Designing a minibinder against NrdR

A protein surface that mixes lysines and arginines with oily side chains poses a double problem. A binder has to cover the nonpolar parts while leaving each nearby charge either a partner or access to water. The site considered here, on the transcriptional repressor NrdR from Phenylobacterium zucineum, is such a surface.

The target sequence is: MRCPFCGHDETQVKDSRPSEDGAAIRRRRLCPQCEGRFTTFERVQLREITILKRSGRRTPFDRDKLARSISIALRKRPVEPERIERMISTIVRQLESMGETELPSSTIGELVMKQLKQLDDVAYVRYASVYRDFRETQDFARFLGEEGLSEAAES

The starting binder has three helices and an acidic tail: SKEEILELLEELLKSGSPADRFILLDKILAKYFGFKFDEEDEEDDENYYDELNDIFGDDDDDEEDEE

This is the structural model for those sequences.
Amino acid sequence: MRCPFCGHDETQVKDSRPSEDGAAIRRRRLCPQCEGRFTTFERVQLREITILKRSGRRTPFDRDKLARSISIALRKRPVEPERIERMISTIVRQLESMGETELPSSTIGELVMKQLKQLDDVAYVRYASVYRDFRETQDFARFLGEEGLSEAAES
Amino acid sequence: SKEEILELLEELLKSGSPADRFILLDKILAKYFGFKFDEEDEEDDENYYDELNDIFGDDDDDEEDEE
Repeated sequence: MRCPFCGHDETQVKDSRPSEDGAAIRRRRLCPQCEGRFTTFERVQLREITILKRSGRRTPFDRDKLARSISIALRKRPVEPERIERMISTIVRQLESMGETELPSSTIGELVMKQLKQLDDVAYVRYASVYRDFRETQDFARFLGEEGLSEAAES
Repeated sequence: SKEEILELLEELLKSGSPADRFILLDKILAKYFGFKFDEEDEEDDENYYDELNDIFGDDDDDEEDEE
């Protein structure tokens, strides 16, 4: 890597450590020419993903909106923030692995539902009721029975 | 009791707005699963339907979108 002080191309890595959240690698570097020291961060650069709505509208994928919607669904549930963050990162990684710059909104919705089902049944039902727009009690009963919630809940 | 809950949901789902239906569902879940539901949760639920639709974009109302 080029030294930012003198422009020498052969700087040395002296220390490498993960950042606090594990999302980057922090490296301490030394320039052998000018003895300058500096720090670099290596991060994953994700592609910009566009969400294709059923209407044909295109909106950019917004990780913060997704995270907020998930946090509201998990409101007052016994799920650690680290698990929530890992869920979000897993979804983003799955979207990126598809290799497309445009993805249907249904793809994101299905991924979120899969992850919530593994984390918390209440959050799953909250999310599903809005995402699938349940209109009849039979939809709720079928959904609860299909996912096994009524057997686990025992009330 | 599960049947009574489903009957109650049926009546309210027929008459309520999508947000009102979600608020009722969340109140029932709170009672059934034993967690607290307060006024802040109700306010969050009132907006949740629109926020989720903004993310997933099932706002394909063909007419009268432009007022």

Every structure here is modeled, and every statement about binding is a prediction from those models, not a measurement. Each mutant is made from, and compared with, the best design so far, called the parent.

The first mutant combines F22Y and D38E. In the binder's second helix, F22 rests on NrdR's R126 and V130, while the loop residue D38 has no lasting contact. The mutant is predicted to bind more weakly and is dropped. Its placement on the target is uncertain; the added hydroxyl may suit the contact poorly, but neither change is tested alone.

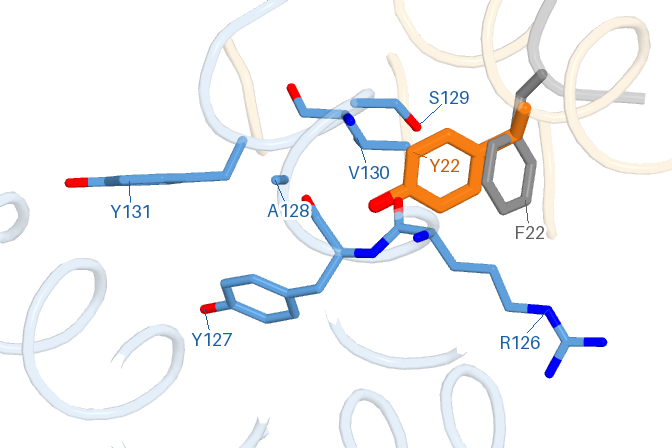
F22Y laid onto the parent's pose near NrdR's R126 and V130, with the old side chain gray, the new one orange and target residues blue. These views use one predicted model apiece and draw its polar contacts as dashes; a bond that most other predictions lack is treated as absent in the text.

Next come Y49F, E51D, D59L and D65E. In the third helix, Y49 touches the target's V130 and E51 pairs with its R68; the tail's D59 and D65 make little or no contact. Predicted binding is about the same, so the parent stays. F49 shifts to the target's I72, and the shorter D51 still reaches R68, which may explain the tolerance.

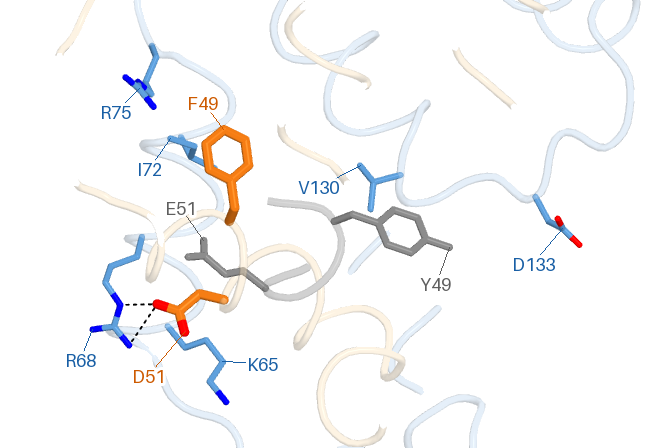
E51D and Y49F among NrdR's K65, R68, I72 and V130.

D26H and L29M both alter the second helix, where D26 forms salt bridges with NrdR's R75 and R126 and L29 lies against its V122 and V125. This mutant underperforms in silico, with no reliable binding position. A mostly neutral histidine is probably a poor substitute for a carboxylate between arginines, though the methionine may contribute.

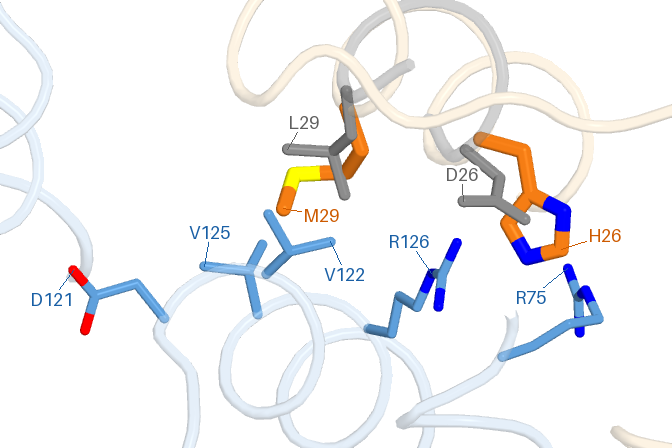
L29M and D26H laid onto the parent's pose beside NrdR's R75, V122, V125 and R126.

L52I is paired with G57N. The third helix's L52 sits against the target's S69, Y127 and V130, and the loop residue G57 grazes its K53 and R54. The result is a better predicted binder and becomes the parent. I52 keeps those contacts and adds NrdR's I72, N57 stays peripheral, and the binder's D58 gains a salt bridge to NrdR's K53. Isoleucine branches closer to the backbone, which may fit this patch better.

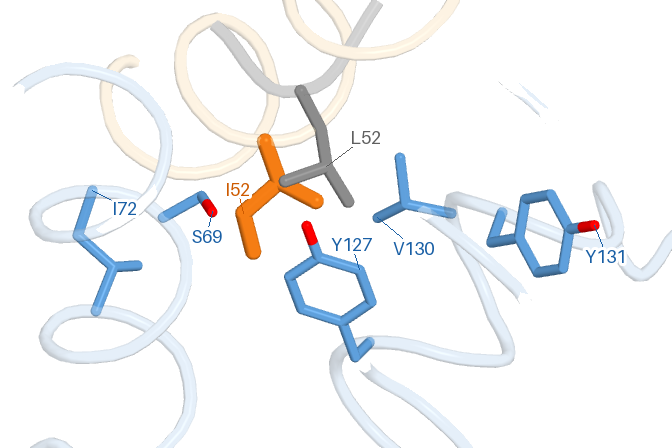
L52I with NrdR's S69, I72, Y127 and V130.

F22L, L29F and E64W alter the residue on NrdR's R126 and V130, the residue on its V122 and V125, and a free tail position, respectively. Predicted binding is far weaker, and the complex cannot be modeled with confidence. Losing a ring at 22 could leave a gap, while adding one at 29 could crowd the valines.

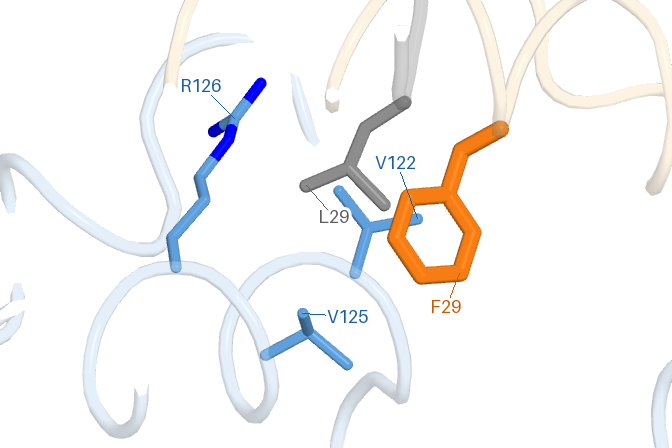
L29F beside NrdR's V122, V125 and R126.

L29Y and D58Y put tyrosines in place of that same leucine and of a tail aspartate that pairs with the target's K53 and R57 and hydrogen-bonds to its S55. The mutant is a much poorer predicted binder. No dependable contacts emerge, but excess bulk at 29 and lost charge pairing at 58 are both plausible causes.

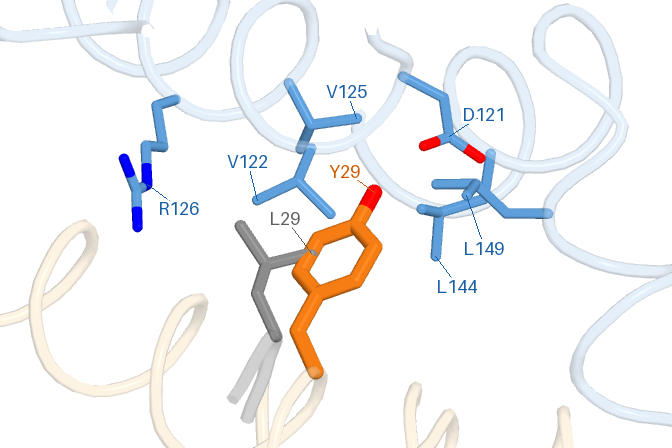
L29Y with NrdR's V122, V125, L144 and L149.

In the third helix, D41E lengthens an acid paired with NrdR's K76, and Y48F removes the hydroxyl from a ring lying on its I72 and R75. Together they underperform badly in silico. The model gives no clear placement, so contacts cannot explain why such conservative changes cost so much.

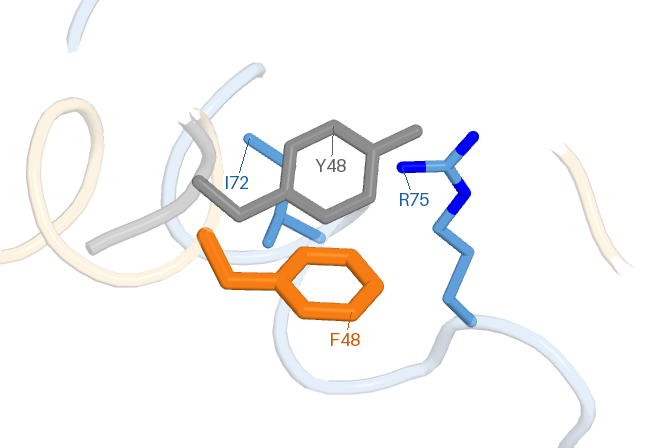
Y48F next to NrdR's I72 and R75.

D26R reverses the charge facing the target's R75 and R126, while D62N neutralizes a tail residue paired with its R57. This mutant is predicted to bind far more weakly, and its position is unresolved. Repulsion between arginines is a likely factor, and as with histidine, position 26 has lost its acid.

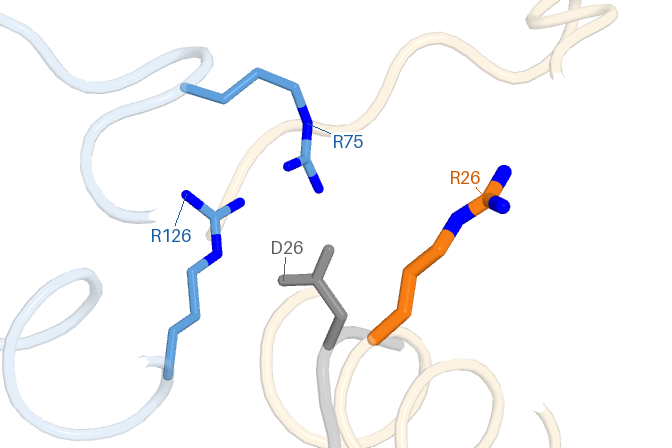
D26R laid onto the parent's pose with NrdR's R75 and R126.

L13D, L25I and Y32M span the first two helices. L13 touches NrdR's R135, E136 and F140, L25 its V125 and F140, and Y32 its L149. The mutant outperforms the parent by a wide margin in silico and replaces it. D13 hydrogen-bonds to both the backbone and side chain of the target's T137, despite the like charge of E136 nearby. I25 now meets the target's S129, F134 and F140, and M32 its L144 and A153. Aspartate is well suited to accepting hydrogen bonds near the start of a helix, which may help here, though the repacking could matter as much.

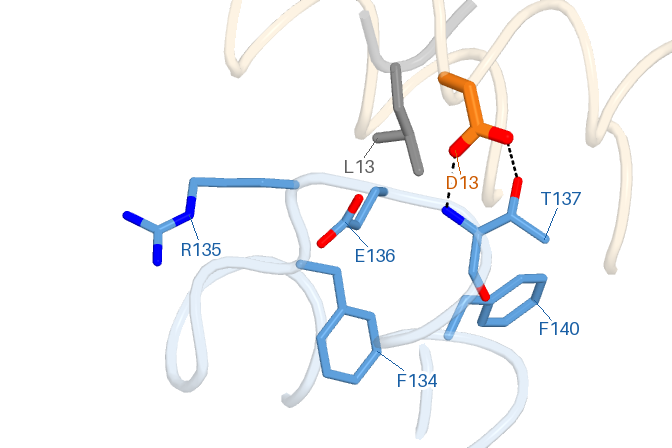
L13D beside NrdR's R135, E136, T137 and F140.

The next mutant carries D13I, F22W, L29Y and Y48D. On the target, D13 bonds to T137, F22 covers R126 and V130, L29 meets V125, and Y48 lies on I72 and R75. It is a far poorer predicted binder, without a trustworthy docked structure. Lost hydrogen bonds, larger rings in the second helix and a missing ring in the third could each be responsible.

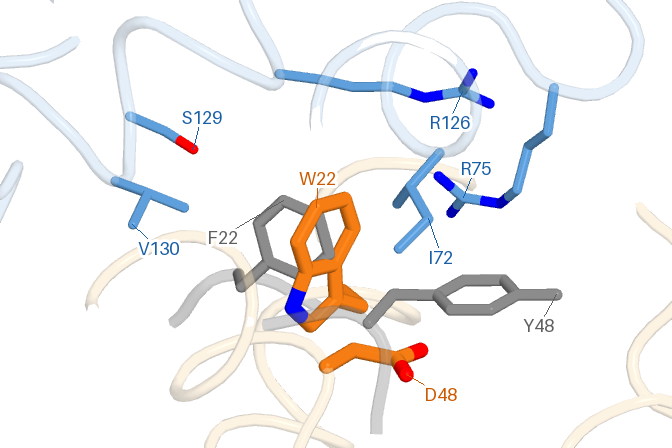
F22W and Y48D laid onto the parent's pose near NrdR's I72, R75, R126 and V130.

D41E and Y48F return, now with D45Y and D54T. In the parent, D41 pairs with NrdR's K76, D45 with its R75 and D54 with its K53 and K65, while Y48 rests on its I72 and R75. This combination is predicted to bind more tightly and is carried forward. E41 reaches both R75 and K76, Y45 hydrogen-bonds to R75, and F48 keeps the ring's contacts. T54 gives up the salt bridges but still touches both lysines, and the binder's D38 picks up K76. Since D41E and Y48F lost as a pair in an earlier parent, context seems to matter: perhaps removing the acid at 45 lets E41 approach R75.

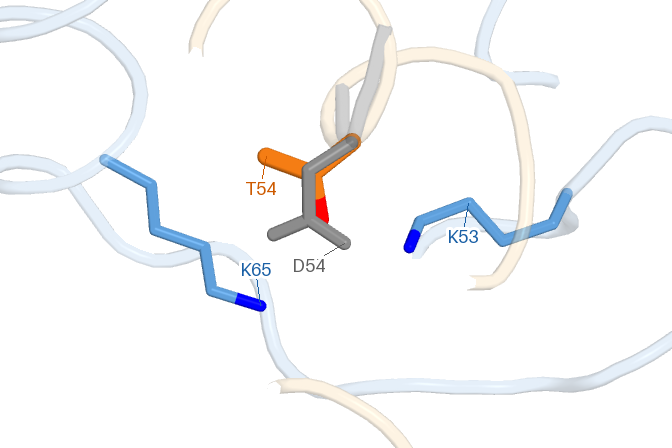
D54T with NrdR's K53 and K65.

I23M and E40S change positions in the second and third helices that have no persistent contact with the target. The mutant outperforms in silico and becomes the parent. Neither new residue engages NrdR, although the binder's L29 gains contact with the target's F140. A subtle shift in helix packing is possible, but the contacts offer no direct explanation.

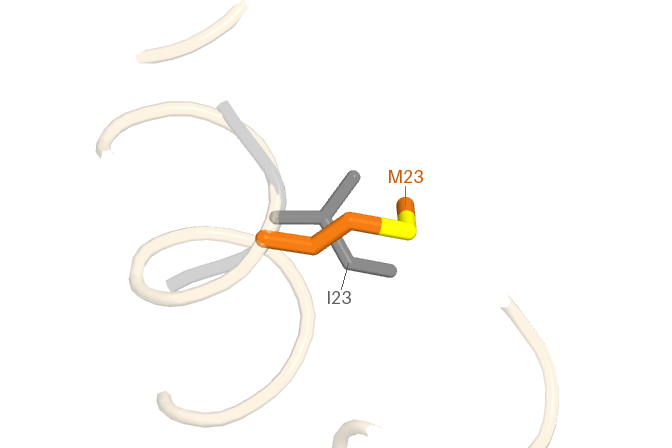
I23M, with no target residue close enough to be drawn.

D13K, R21E, N53M and F56E come together. D13 bonds to NrdR's T137, R21 lies against its similarly charged R135, and N53 skims its V130. F56, ending the third helix, nestles among the target's R54, S105, G109, Y127 and Y131. Predicted binding falls steeply. K13 loses the hydrogen bonds, E21 sits near the target's acidic D133, M53 touches V130, and E56 retains only Y131. The losses at 13 and 56 look the likeliest causes.

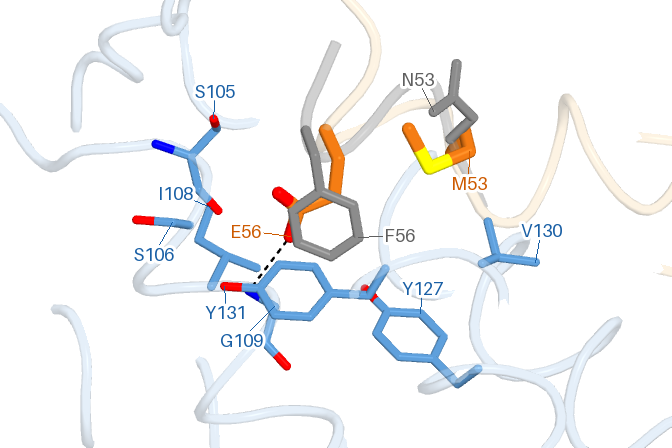
F56E and N53M among NrdR's S105, G109, Y127, V130 and Y131.

Another mutant combines L12E, Y45E, N53Y and I55L. L12 and N53 only brush the target, Y45 hydrogen-bonds to its R75, and I55 contacts its K65, S69 and I108. This is a much poorer predicted binder, with no settled arrangement on NrdR. An acid restored beside the binder's E41, or a bulky ring at 53, might be the trouble.

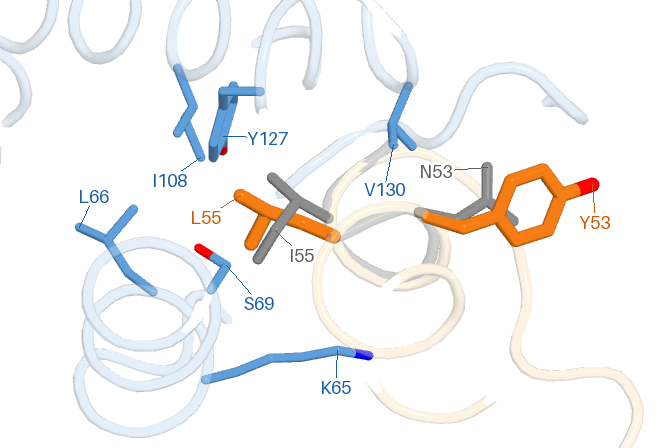
I55L and N53Y near NrdR's K65, S69, I108 and V130.

I55L is then tried with E46P and D60L, at helix and tail positions that lack steady partners. Predicted binding is essentially unchanged, and the parent is kept. L55 trades the target's I108 for L66, and the binder's T54 gains hydrogen bonds to NrdR's K65. This suggests that leucine at 55 was not the main problem in the previous mutant.

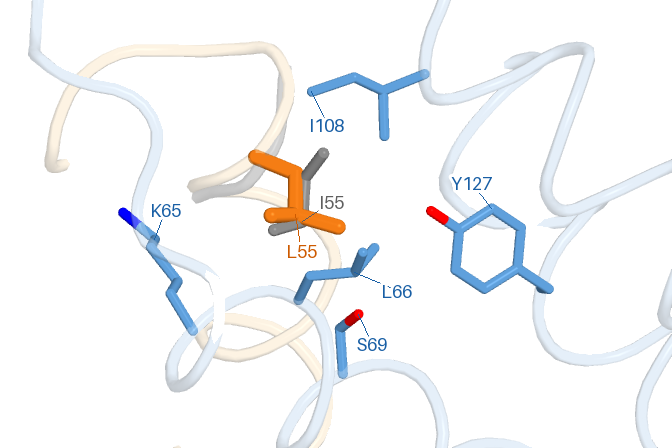
I55L with NrdR's K65, L66, S69 and I108.

M32L, I52L, I55V and E66N follow. M32 touches NrdR's L144, I52 and I55 cover the patch around its S69, and the tail's E66 pairs with its R57. The mutant comes out level in silico and is not adopted. L32 moves to the target's A153, V55 makes only glancing contact, and N66 lets go. L52 keeps all of isoleucine's partners, including I72, which cautions against crediting the earlier gain to L52I alone.

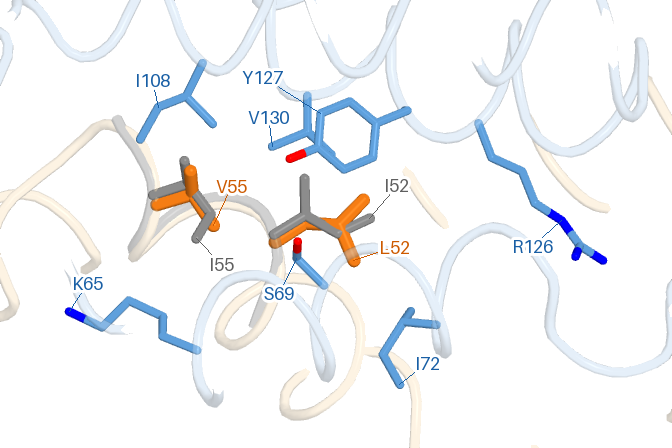
I52L and I55V beside NrdR's S69, I72, I108, Y127 and V130.

E51K reverses a charge that pairs with the target's R68 and lies on its I72, and D62E lengthens a tail residue just within reach of its R57. Predicted binding hardly moves, so the parent stands. K51 still touches I72, now with a like charge close by. The lost salt bridge may have been worth little, as is common for pairs exposed to water.

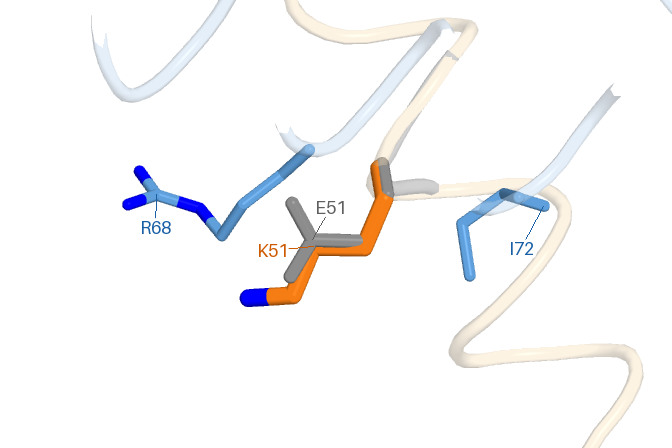
E51K next to NrdR's R68 and I72.

L9E accompanies another I55L. The first helix's L9 touches NrdR's T137 and F140, and I55 its K65, S69 and I108. The mutant is about as good a predicted binder as the parent, which stays. E9 keeps a backbone hydrogen bond to T137 but leaves F140, and L55 again finds the target's L66. The binder's M32 picks up F140, possibly compensating.

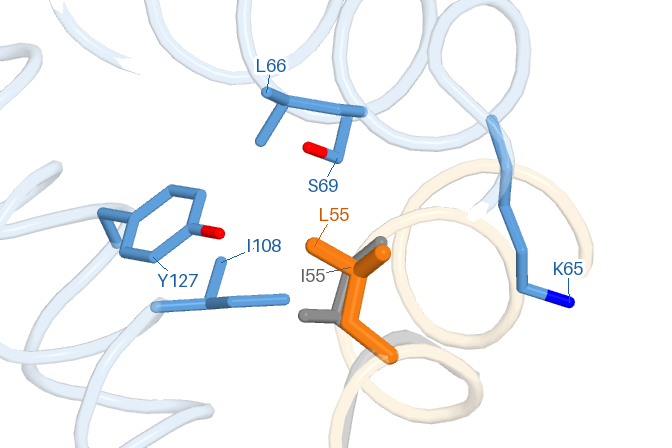
I55L among NrdR's K65, L66, S69, I108 and Y127.

N53V and F56D replace the asparagine skimming the target's V130 and the ring seated against its G109, Y127 and Y131. The mutant underperforms heavily in silico. V53 contacts V130, and D56 forms a salt bridge with NrdR's R54 and a hydrogen bond with its S105, but no longer reaches G109 or Y127. As with glutamate, an acid seems unable to replace the ring's packing, although both mutants also changed position 53.

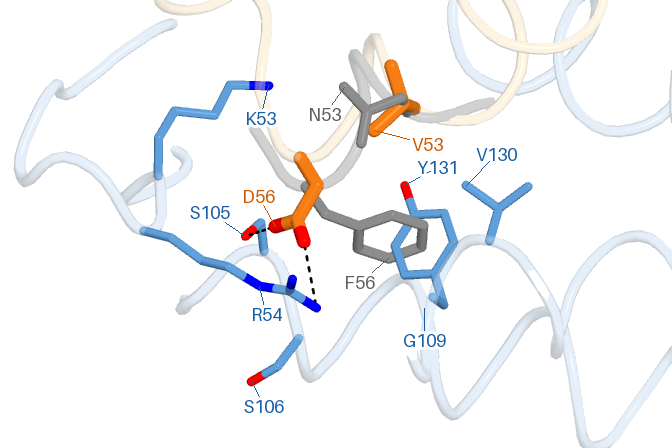
F56D and N53V with NrdR's R54, S105, G109, V130 and Y131.

The best design is the parent that emerged with I23M and E40S. It carries L13D, I23M, L25I, Y32M, E40S, D41E, D45Y, Y48F, L52I, D54T and G57N, and is predicted to bind far more tightly than the starting binder, with a confidently modeled interface.

Its sequence is: SKEEILELLEELDKSGSPADRFMLIDKILAKMFGFKFDESEEEDYENFYDEINTIFNDDDDDEEDEE

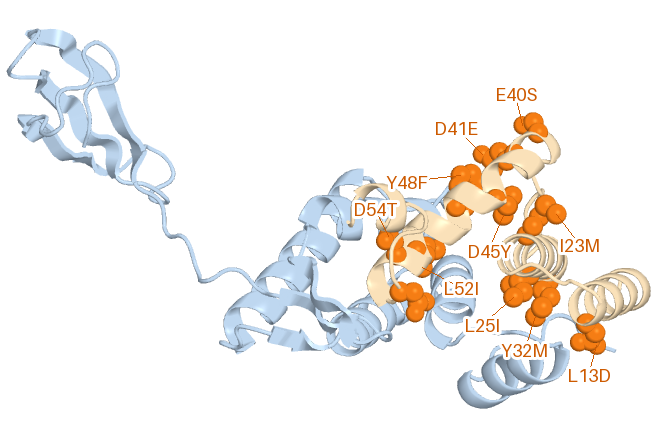
The final complex, with NrdR pale blue, the binder pale orange and side chains that differ from the start as orange spheres.

Against this target, the predictions favor nonpolar packing from the second and third helices, bordered by well-placed polar groups. In the second helix, that means phenylalanine at 22 on NrdR's R126 and V130, and aliphatic side chains at 25, 29 and 32 around its V125, F140 and L144. In the third, it means a ring at 48 on the target's I72 and R75, isoleucine or leucine at 52, a branched nonpolar residue at 55, and phenylalanine at 56 against the target's Y127 and Y131. The favored polar groups are aspartate at 13 for NrdR's T137, aspartate at 26 between its R75 and R126, and glutamate at 41 together with tyrosine at 45 around its R75 and K76.

Because the changes came in groups, these preferences are inferences. The salt bridges from binder positions 51 and 66 appear dispensable, so not every positive charge on NrdR seems to need an acid. The predictions argue against aromatic bulk at 29, replacing F22, removing the acid at 26, losing the hydrogen bonds at 13, and putting an acid in place of the ring at 48 or 56.